Q: Which surface of the target does the binder cover?

A: The target is a HigA-family addiction module antidote protein from Rubritalea profundi. The binder lies along its long C-terminal helix and reaches over a neighbouring short helix and loop, a hydrophobic strip edged with charges. All structures and binding effects here, however believable, are computed rather than measured.

Q: The target sequence is: MSNTQQNKMKTIPRINPAVQLLKDELKHRIISQTKLAAECSVSKGMISDIVHDRKRISVEMALKLEAFLGIRANIWLEAQLNYEIHQARQCLKSA

The 86-residue starting minibinder is: DSNLTPAQKIARDARIKALSAATTKTIADLEAEMKVLSRLLNIGLEKVDANPKLKKAFKKVVKDYDANGKKLRDLVAQLNEAMALN

Structure prediction before any mutation:
């Protein structure tokens, strides 16, 4: 095991893990953003905003993702919150 | 930065410092609140049924969770934008 691999384990992801999980699940299941929007009864623009991390996944949206994808709402919400708290702490260290 | 006068650099740095101090206190409060709200949300997501009193209390938890989460993200974005002014 190299020191480079240990340093990568300490590196914080730059991508919101809830967004990455959504993108990975859509790719694995071959689901378009248009189909996801229809199944969740939301606009395609809402899905695009979430996928590009312009909008947070709300509690309501997390419940819709659970209903359609079978991944519990708290998994989405906790991945997003833990990332946002970590980003806040990193931002404050830089300030 | 390369085009800023010394007076402009001082004013920028003072603005960043003031924003950072105010934002730091607010972010710490939000982190504490979000930890509590996240615990309450997880309980509600598993156990809230047709009880009207529990349903009303849970709606407030959902509202506060979403509102405070957005505020946390927006404050971080504002601070990052202020620090990127060079």
């Amino acid at each position: 095991m190299s020191n480079t691999q240990q340093n990568k384990m300490k590196t914080i992801p730059r991508i919101n893990p809830a967004v990455q999980l959504l993108k990975d699940e859509l790719k694995h299941r071959i689901i378009s953003q248009t189909k996801l929007a229809a199944e969740c009864s939301v606009s395609k623009g809402m899905i695009s905003d979430i996928v590009h991390d312009r909008k947070r996944i709300s509690v309501e949206m997390a419940l819709k993702l659970e209903a359609f994808l079978g991944i519990r709402a708290n998994i989405w919400l906790e991945a997003q919150l833990n990332y946002e708290i970590h980003q806040a702490r990193q931002c404050l260290k830089s300030a | 930065d390369s085009n800023l006068t010394p007076a402009q650099k001082i004013a920028r740095d003072a603005r960043i410092k003031a924003l950072s101090a105010a934002t730091t206190k607010t972010i710490a409060d939000l982190e504490a609140e979000m930890k509590v709200l996240s615990r309450l949300l997880n309980i509600g997501l598993e156990k809230v049924d047709a009880n009207p009193k529990l349903k009303k209390a849970f709606k407030k938890v959902v509202k506060d969770y979403d509102a405070n989460g957005k505020k946390l993200r927006d404050l971080v974005a504002q601070l990052n934008e202020a620090m990127a002014l060079n």

Each step makes swaps in the template, the best binder so far. Suppose the first introduces p.Lys35Glu. What happens to binding?

A: Predicted binding stays put. Lys35, in the binder's first helix, sits near the target's like-charged Arg89. Glutamate removes that pairing but finds no lasting partner, so the template stands.

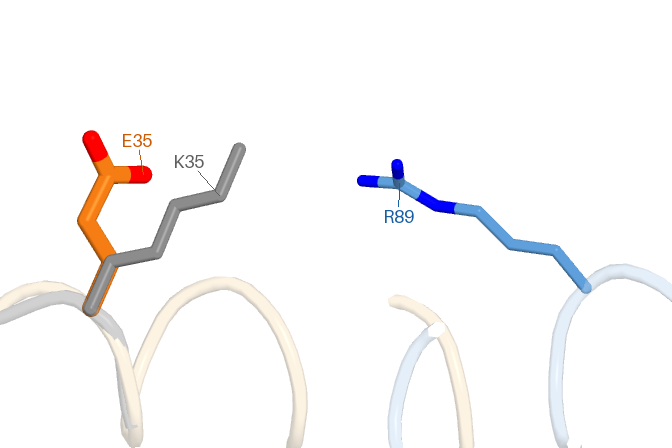
The p.Lys35Glu swap beside target Arg89, with the old side chain gray, the new one orange and target residues blue. Throughout, dashed lines are the polar contacts of just the one model drawn; the text counts only contacts that most of the models share.

Q: What would you expect from p.Val62Tyr + p.Leu79Val?

A: Expect stronger binding, probably. In the binder's third helix, position 62 still rests on target Val59, and 79 on target Cys91. Binder Leu45 gains target Asn74, while binder Arg73 loses both a salt bridge to target Glu84 and an unfavorable approach to target Arg56. The larger ring may cover Val59 better, but neither swap can be credited alone. Both enter the template.

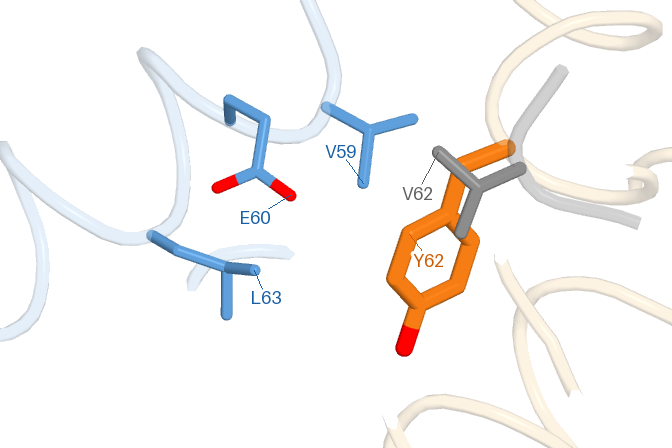
The p.Val62Tyr swap with target Val59, Glu60 and Leu63.

Q: Rate p.Tyr62Phe + p.Val76Trp: helps, hurts or neutral?

A: It hurts, by prediction. Phenylalanine keeps the contact with target Val59. Val76, in the binder's third helix, meets target Gln87, Ala88 and Cys91; tryptophan gives up Cys91 and spreads onto target Tyr83 and Glu84. Its bulk may fit poorly, or the missing hydroxyl at 62 may matter.

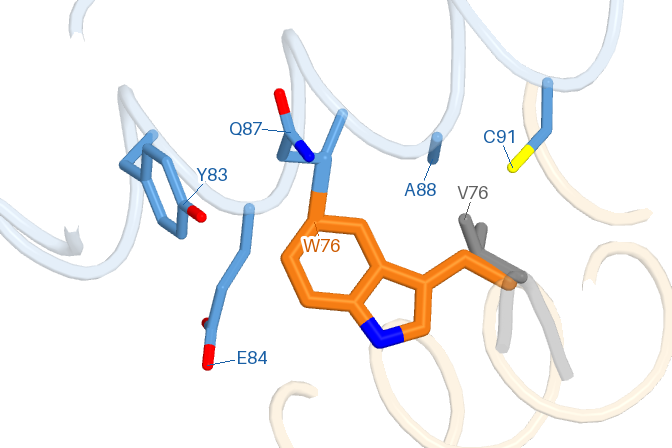
The p.Val76Trp swap with target Tyr83, Glu84, Gln87, Ala88 and Cys91.

Q: Is binding preserved in the p.Lys70Tyr variant?

A: No, predicted binding is reduced. Lys70, in the binder's third helix, only grazes target Arg56. Tyrosine lies against target Lys55 and Arg56 and hydrogen-bonds to the latter's backbone. These added contacts leave the decline unexplained.

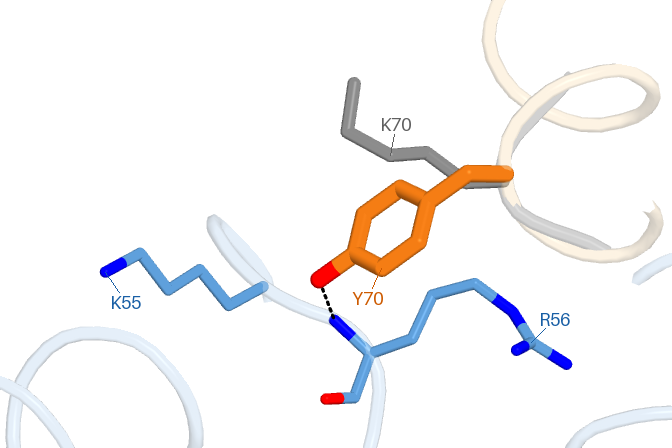
The p.Lys70Tyr swap with target Lys55 and Arg56.

Q: Does p.Tyr65Phe weaken binding?

A: Yes, greatly, in the model. Tyr65, in the binder's third helix, sits against target Val59 and Leu77. Phenylalanine keeps Val59 but trades Leu77 for target Arg56. The binder shifts, and its Thr24 and Ile27 leave target Leu92. The hydroxyl may help seat this template, though it makes no steady hydrogen bond to the target here.

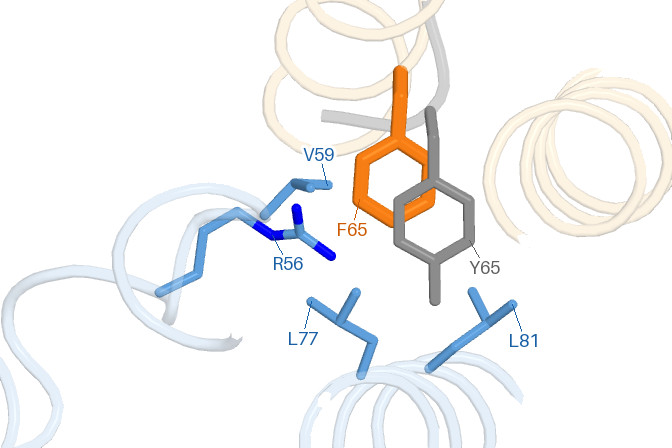
The p.Tyr65Phe swap with target Arg56, Val59, Leu77 and Leu81.

Q: Evaluate p.Lys35Arg: better binder, worse binder or equivalent?

A: Equivalent, as computed. Arginine keeps the positive charge near target Arg89. With lysine, glutamate and arginine faring alike, this binder position seems to contribute little.

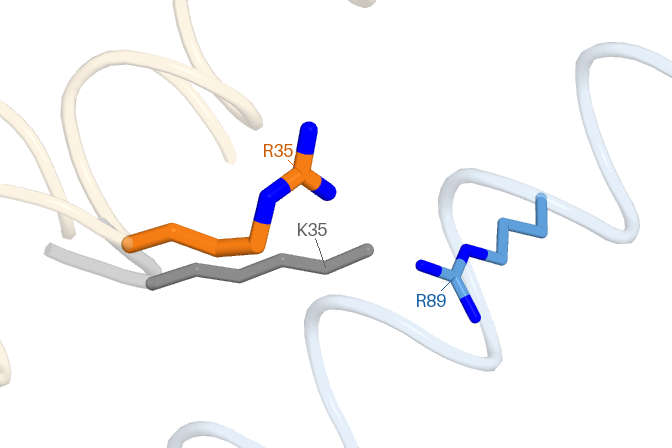
The p.Lys35Arg swap beside target Arg89.

Q: What happens to binding with p.Met34Gln + p.Asp66Pro?

A: Predicted binding decreases sharply, and the binder docks differently. Met34, in its first helix, rests on target Leu81, whereas glutamine ends up by target Arg56. Asp66, in its third helix, touches target Ser58 and Val59 and hydrogen-bonds to the Val59 backbone. Proline holds none of this and may also bend the helix. Either swap could be responsible.

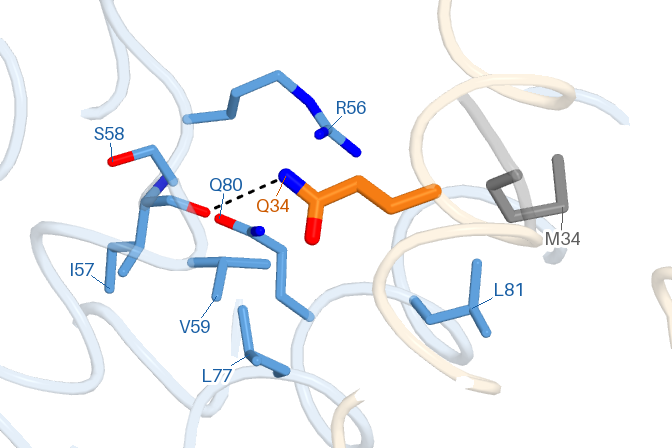
The p.Met34Gln swap with target Arg56, Val59, Leu77 and Leu81, the template overlaid on the variant's pose.

Q: What would you expect if p.Ile27Tyr were applied?

A: Expect weaker binding, likely. Like isoleucine, tyrosine in the binder's first helix contacts target Ala88 and Leu92, but nearby binder Glu31 no longer lies against target Arg89. The ring may be too large to let the helices settle together.

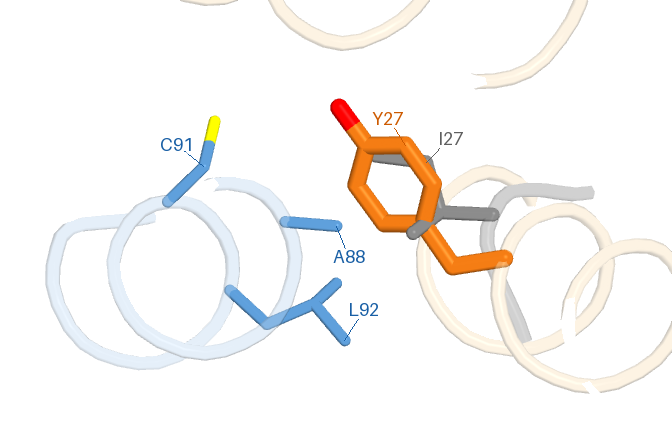
The p.Ile27Tyr swap with target Ala88, Cys91 and Leu92.

Q: Does p.Asp66Val + p.Met83Tyr help, hurt or do neither?

A: It is predicted to hurt badly, and the binder sits in a different pose. Valine has no side-chain oxygen to bond with the target's Val59 backbone and makes no lasting contact. At the end of the binder's third helix, position 83 moves from target Ser94 to Ala95. Losing Asp66 is a plausible cause, though this pair cannot isolate it.

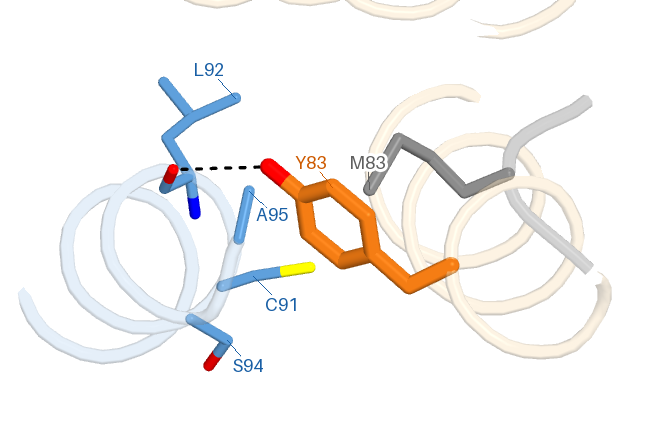
The p.Met83Tyr swap with target Cys91, Leu92, Ser94 and Ala95, the template overlaid on the variant's pose.

Q: Is binding preserved with p.Leu45Asn + p.Arg73Tyr?

A: Yes, essentially preserved in the prediction. Leu45, in the binder's second helix, touches target Leu63 and Asn74, while binder Arg73 forms a salt bridge and backbone hydrogen bond with target Asp53. Neither replacement holds the target steadily. The binder shifts, bringing its Thr23 onto target Leu92 and its Ile27 onto target Ile85 and Arg89, which may compensate. The template is unchanged.

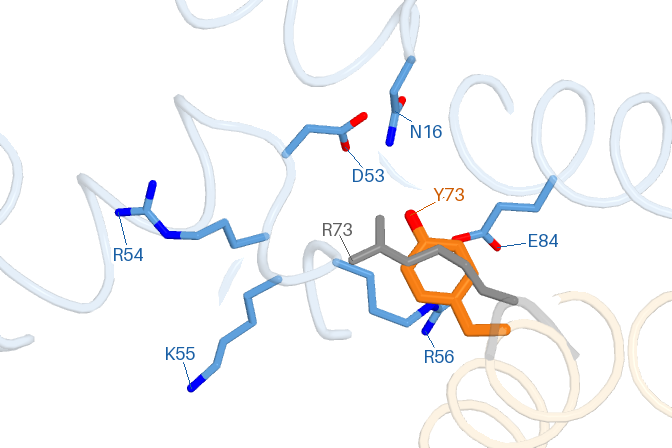
The p.Arg73Tyr swap with target Asp53, Arg54, Lys55, Arg56 and Glu84.

Q: Does p.Ser38Trp weaken binding?

A: No, predicted binding looks unaffected. Ser38, in the binder's first helix, just brushes target Leu81. Tryptophan covers target Asn74, Leu77, Glu78 and Leu81, but binder Asn42 loses its hydrogen bond to Glu78. Gain and loss may cancel.

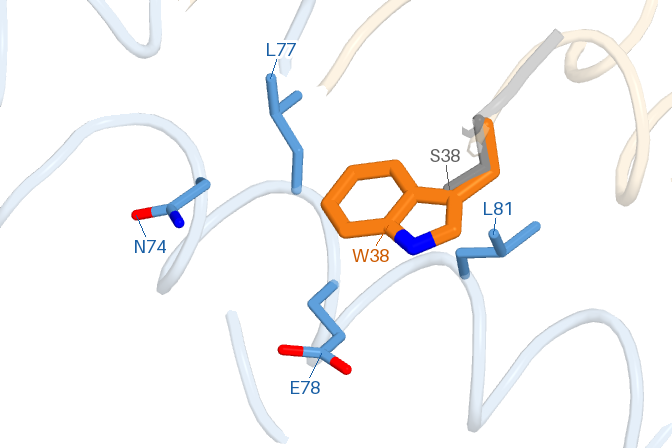
The p.Ser38Trp swap with target Asn74, Leu77, Glu78 and Leu81.

Q: Is p.Lys55His a better, worse or equivalent binder?

A: Equivalent, in the model. Lys55, early in the binder's third helix, forms a salt bridge with target Glu60. Histidine offers a hydrogen bond instead, so either polar contact seems adequate.

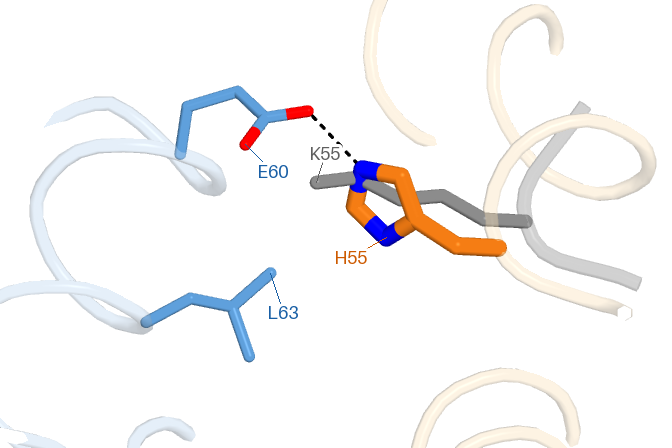
The p.Lys55His swap with target Glu60 and Leu63.

Q: Suppose p.Asp66Leu is introduced. What happens?

A: Predicted binding drops steeply, and no reliable bound arrangement emerges. This swap isolates binder Asp66. Its carboxylate suits the backbone NH of target Val59, near the start of a helix, where such groups often lack partners. Leucine, like valine and proline, cannot supply that bond, which probably explains the loss.

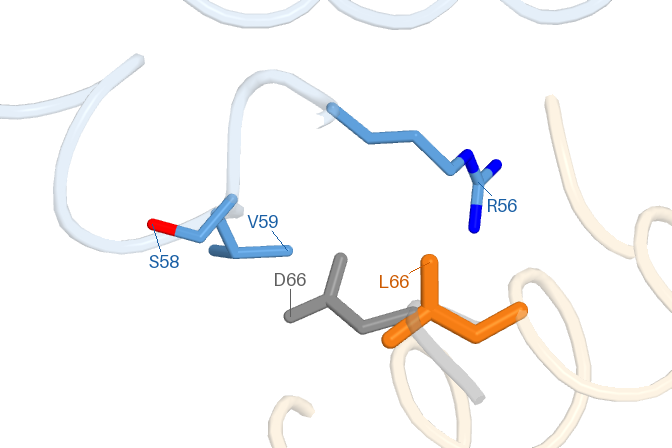
The p.Asp66Leu swap with target Arg56, Ser58 and Val59.

Q: What would you expect from p.Met34Glu?

A: Expect far weaker binding, with the model unable to place the binder confidently. Methionine gives target Leu81 a flexible, nonpolar partner, and burying a charge there is probably costly. The earlier variant with polar glutamine fits that reading.

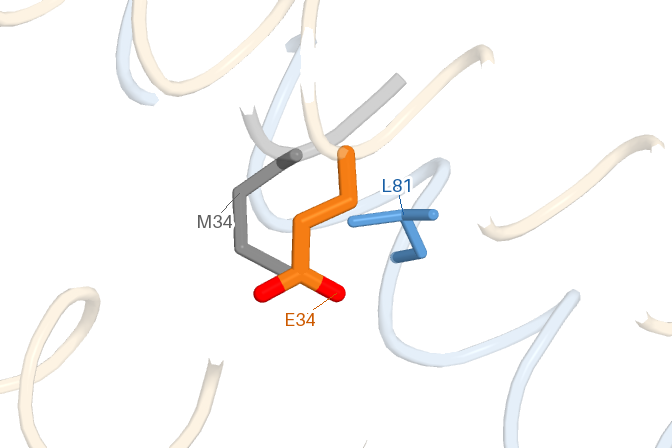
The p.Met34Glu swap beside target Leu81.

Q: How would you rate p.Tyr65Trp?

A: It hurts greatly, as computed. Tryptophan keeps target Val59 and Leu77 and adds Leu81, but binder Glu31 no longer rests on target Arg89, and binder Val76 leaves target Gln87. Since a smaller ring also fares poorly, this template seems sensitive to the exact shape at 65.

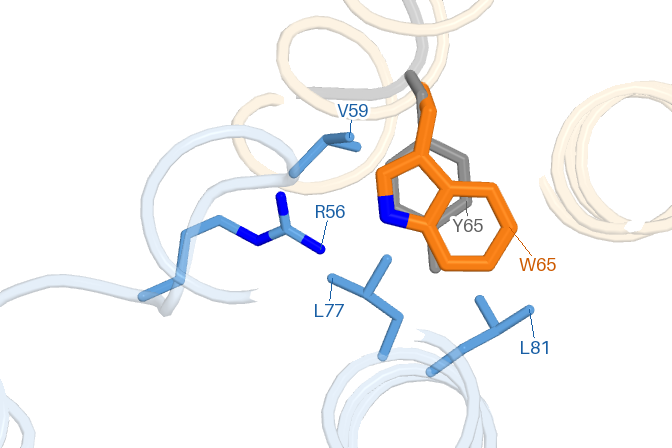
The p.Tyr65Trp swap with target Arg56, Val59, Leu77 and Leu81.

Q: Is binding preserved in p.Asn42His?

A: No, the model has it reduced. Asn42, ending the binder's first helix, hydrogen-bonds to target Glu78; histidine merely skims target Asn74 and Glu78. Binder Tyr65 gains a bond to the target's Leu77 backbone, but the compact amide apparently suits this polar edge better.

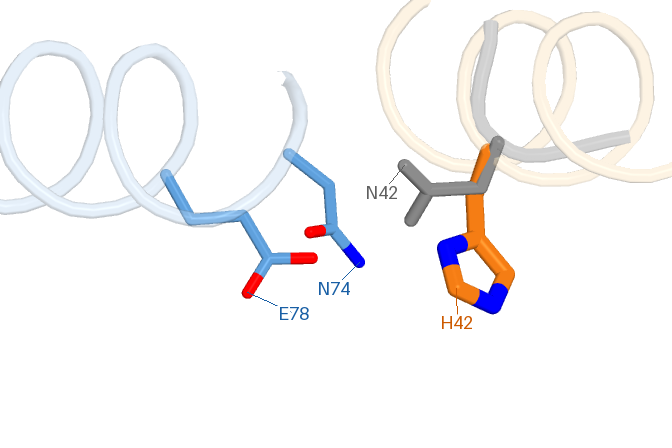
The p.Asn42His swap with target Asn74 and Glu78.

Q: Does p.Glu31Gln + p.Leu72Glu weaken binding?

A: Yes, severely in the prediction, which yields no trustworthy pose. Binder Glu31 lies on target Ile85 and forms a salt bridge with target Arg89, which neutral glutamine cannot do. Leu72, in the binder's third helix, lightly touches target Ala88, and glutamate would bring a charge to that nonpolar spot. Either or both could matter.

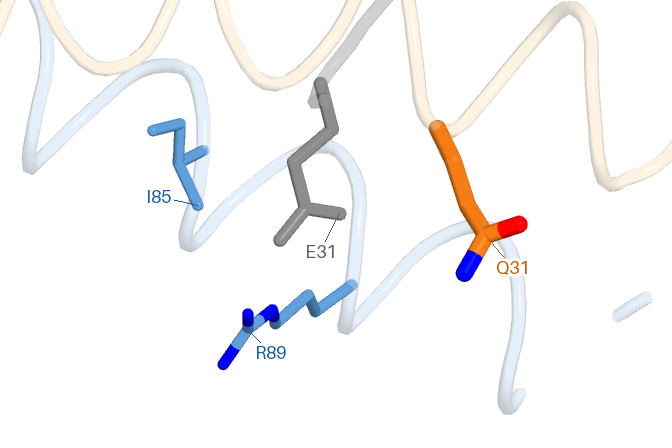
The p.Glu31Gln swap with target Ile85 and Arg89, the variant overlaid on the template's pose.

Q: Evaluate p.Phe58Tyr: better, worse or equivalent?

A: A better binder, by prediction. Phe58, in the binder's third helix, has no lasting target contact, while tyrosine just reaches target Val59 and Leu63. The binder shifts: its Thr23 replaces Thr24 on target Leu92, and its Ile27 moves from Leu92 to target Ile85 and Arg89. Reseating may help, but a similar shift brings no net gain with p.Leu45Asn + p.Arg73Tyr, so the cause is uncertain. This becomes the template.

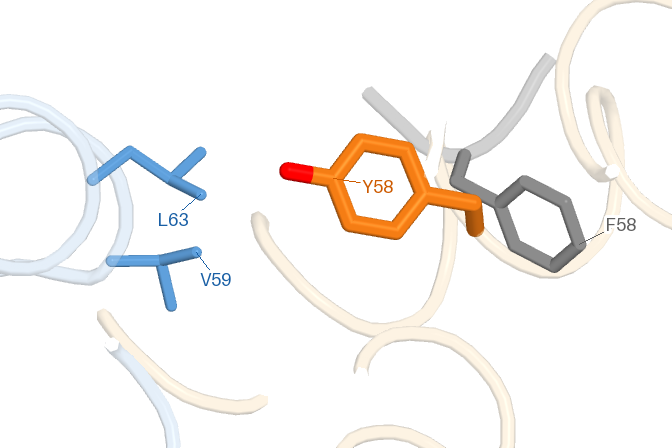
The p.Phe58Tyr swap with target Val59 and Leu63.

Q: What happens with p.Tyr65Phe on this template?

A: Predicted binding stays put. Tyrosine here contacts target Val59 and Leu81 and hydrogen-bonds to the target's Leu77 backbone. Phenylalanine loses the bond but lies against all three. The same swap is very costly before Tyr58 enters the binder, so the hydroxyl's value appears to depend on context. Tyr65 stays.

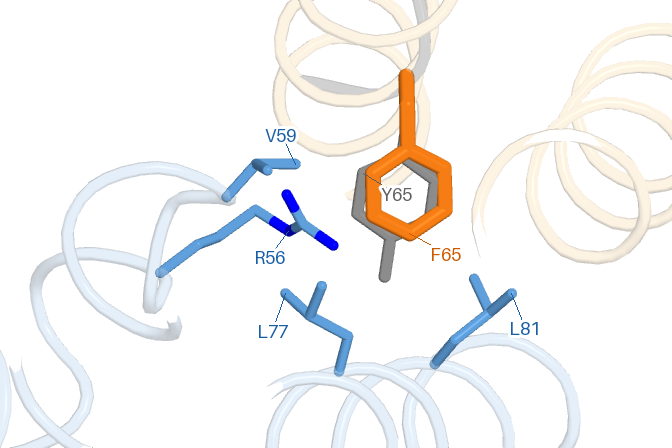
The p.Tyr65Phe swap in the Tyr58 template, with target Arg56, Val59, Leu77 and Leu81.

Q: Which design is best overall?

A: The one carrying p.Phe58Tyr + p.Val62Tyr + p.Leu79Val, predicted to bind far better than the start, with a confidently modelled interface: DSNLTPAQKIARDARIKALSAATTKTIADLEAEMKVLSRLLNIGLEKVDANPKLKKAYKKVYKDYDANGKKLRDLVAQVNEAMALN

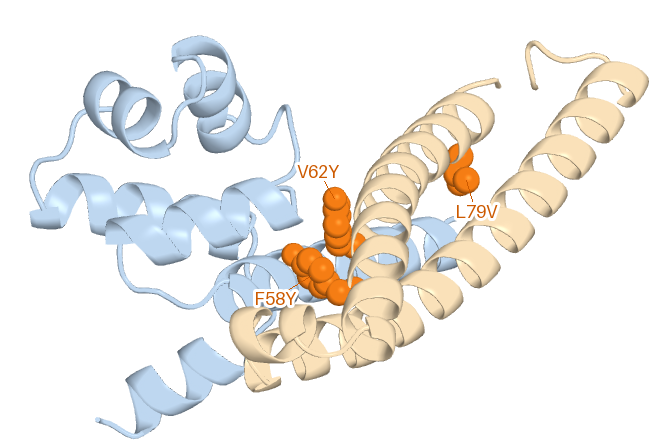
The whole final complex, with the target pale blue, the binder pale orange and side chains that differ from the start as orange spheres.

Q: What does this target want from a binder?

A: The predictions favor aspartate at binder position 66, bonding to the target's Val59 backbone, and nonpolar methionine at 34, over target Leu77 and Leu81. Binder tyrosines at 58, 62 and 65 gather around target Val59. At 65, phenylalanine is tolerated only in the later template, and tryptophan fares badly where tried.

Along the target's long helix, they favor modest hydrophobic side chains, such as binder Ile27, Leu72, Val76 and Val79, with binder Glu31 facing target Arg89, though only Ile27 among these is varied alone. At the polar edge, binder position 42 prefers asparagine to histidine, while 35, 38 and 55 tolerate the swaps tried.

They disfavor charge at binder position 34, nonpolar replacements at 66, and tyrosine at 27 or 70. Extra contact from a bulky ring is no guarantee of better predicted binding.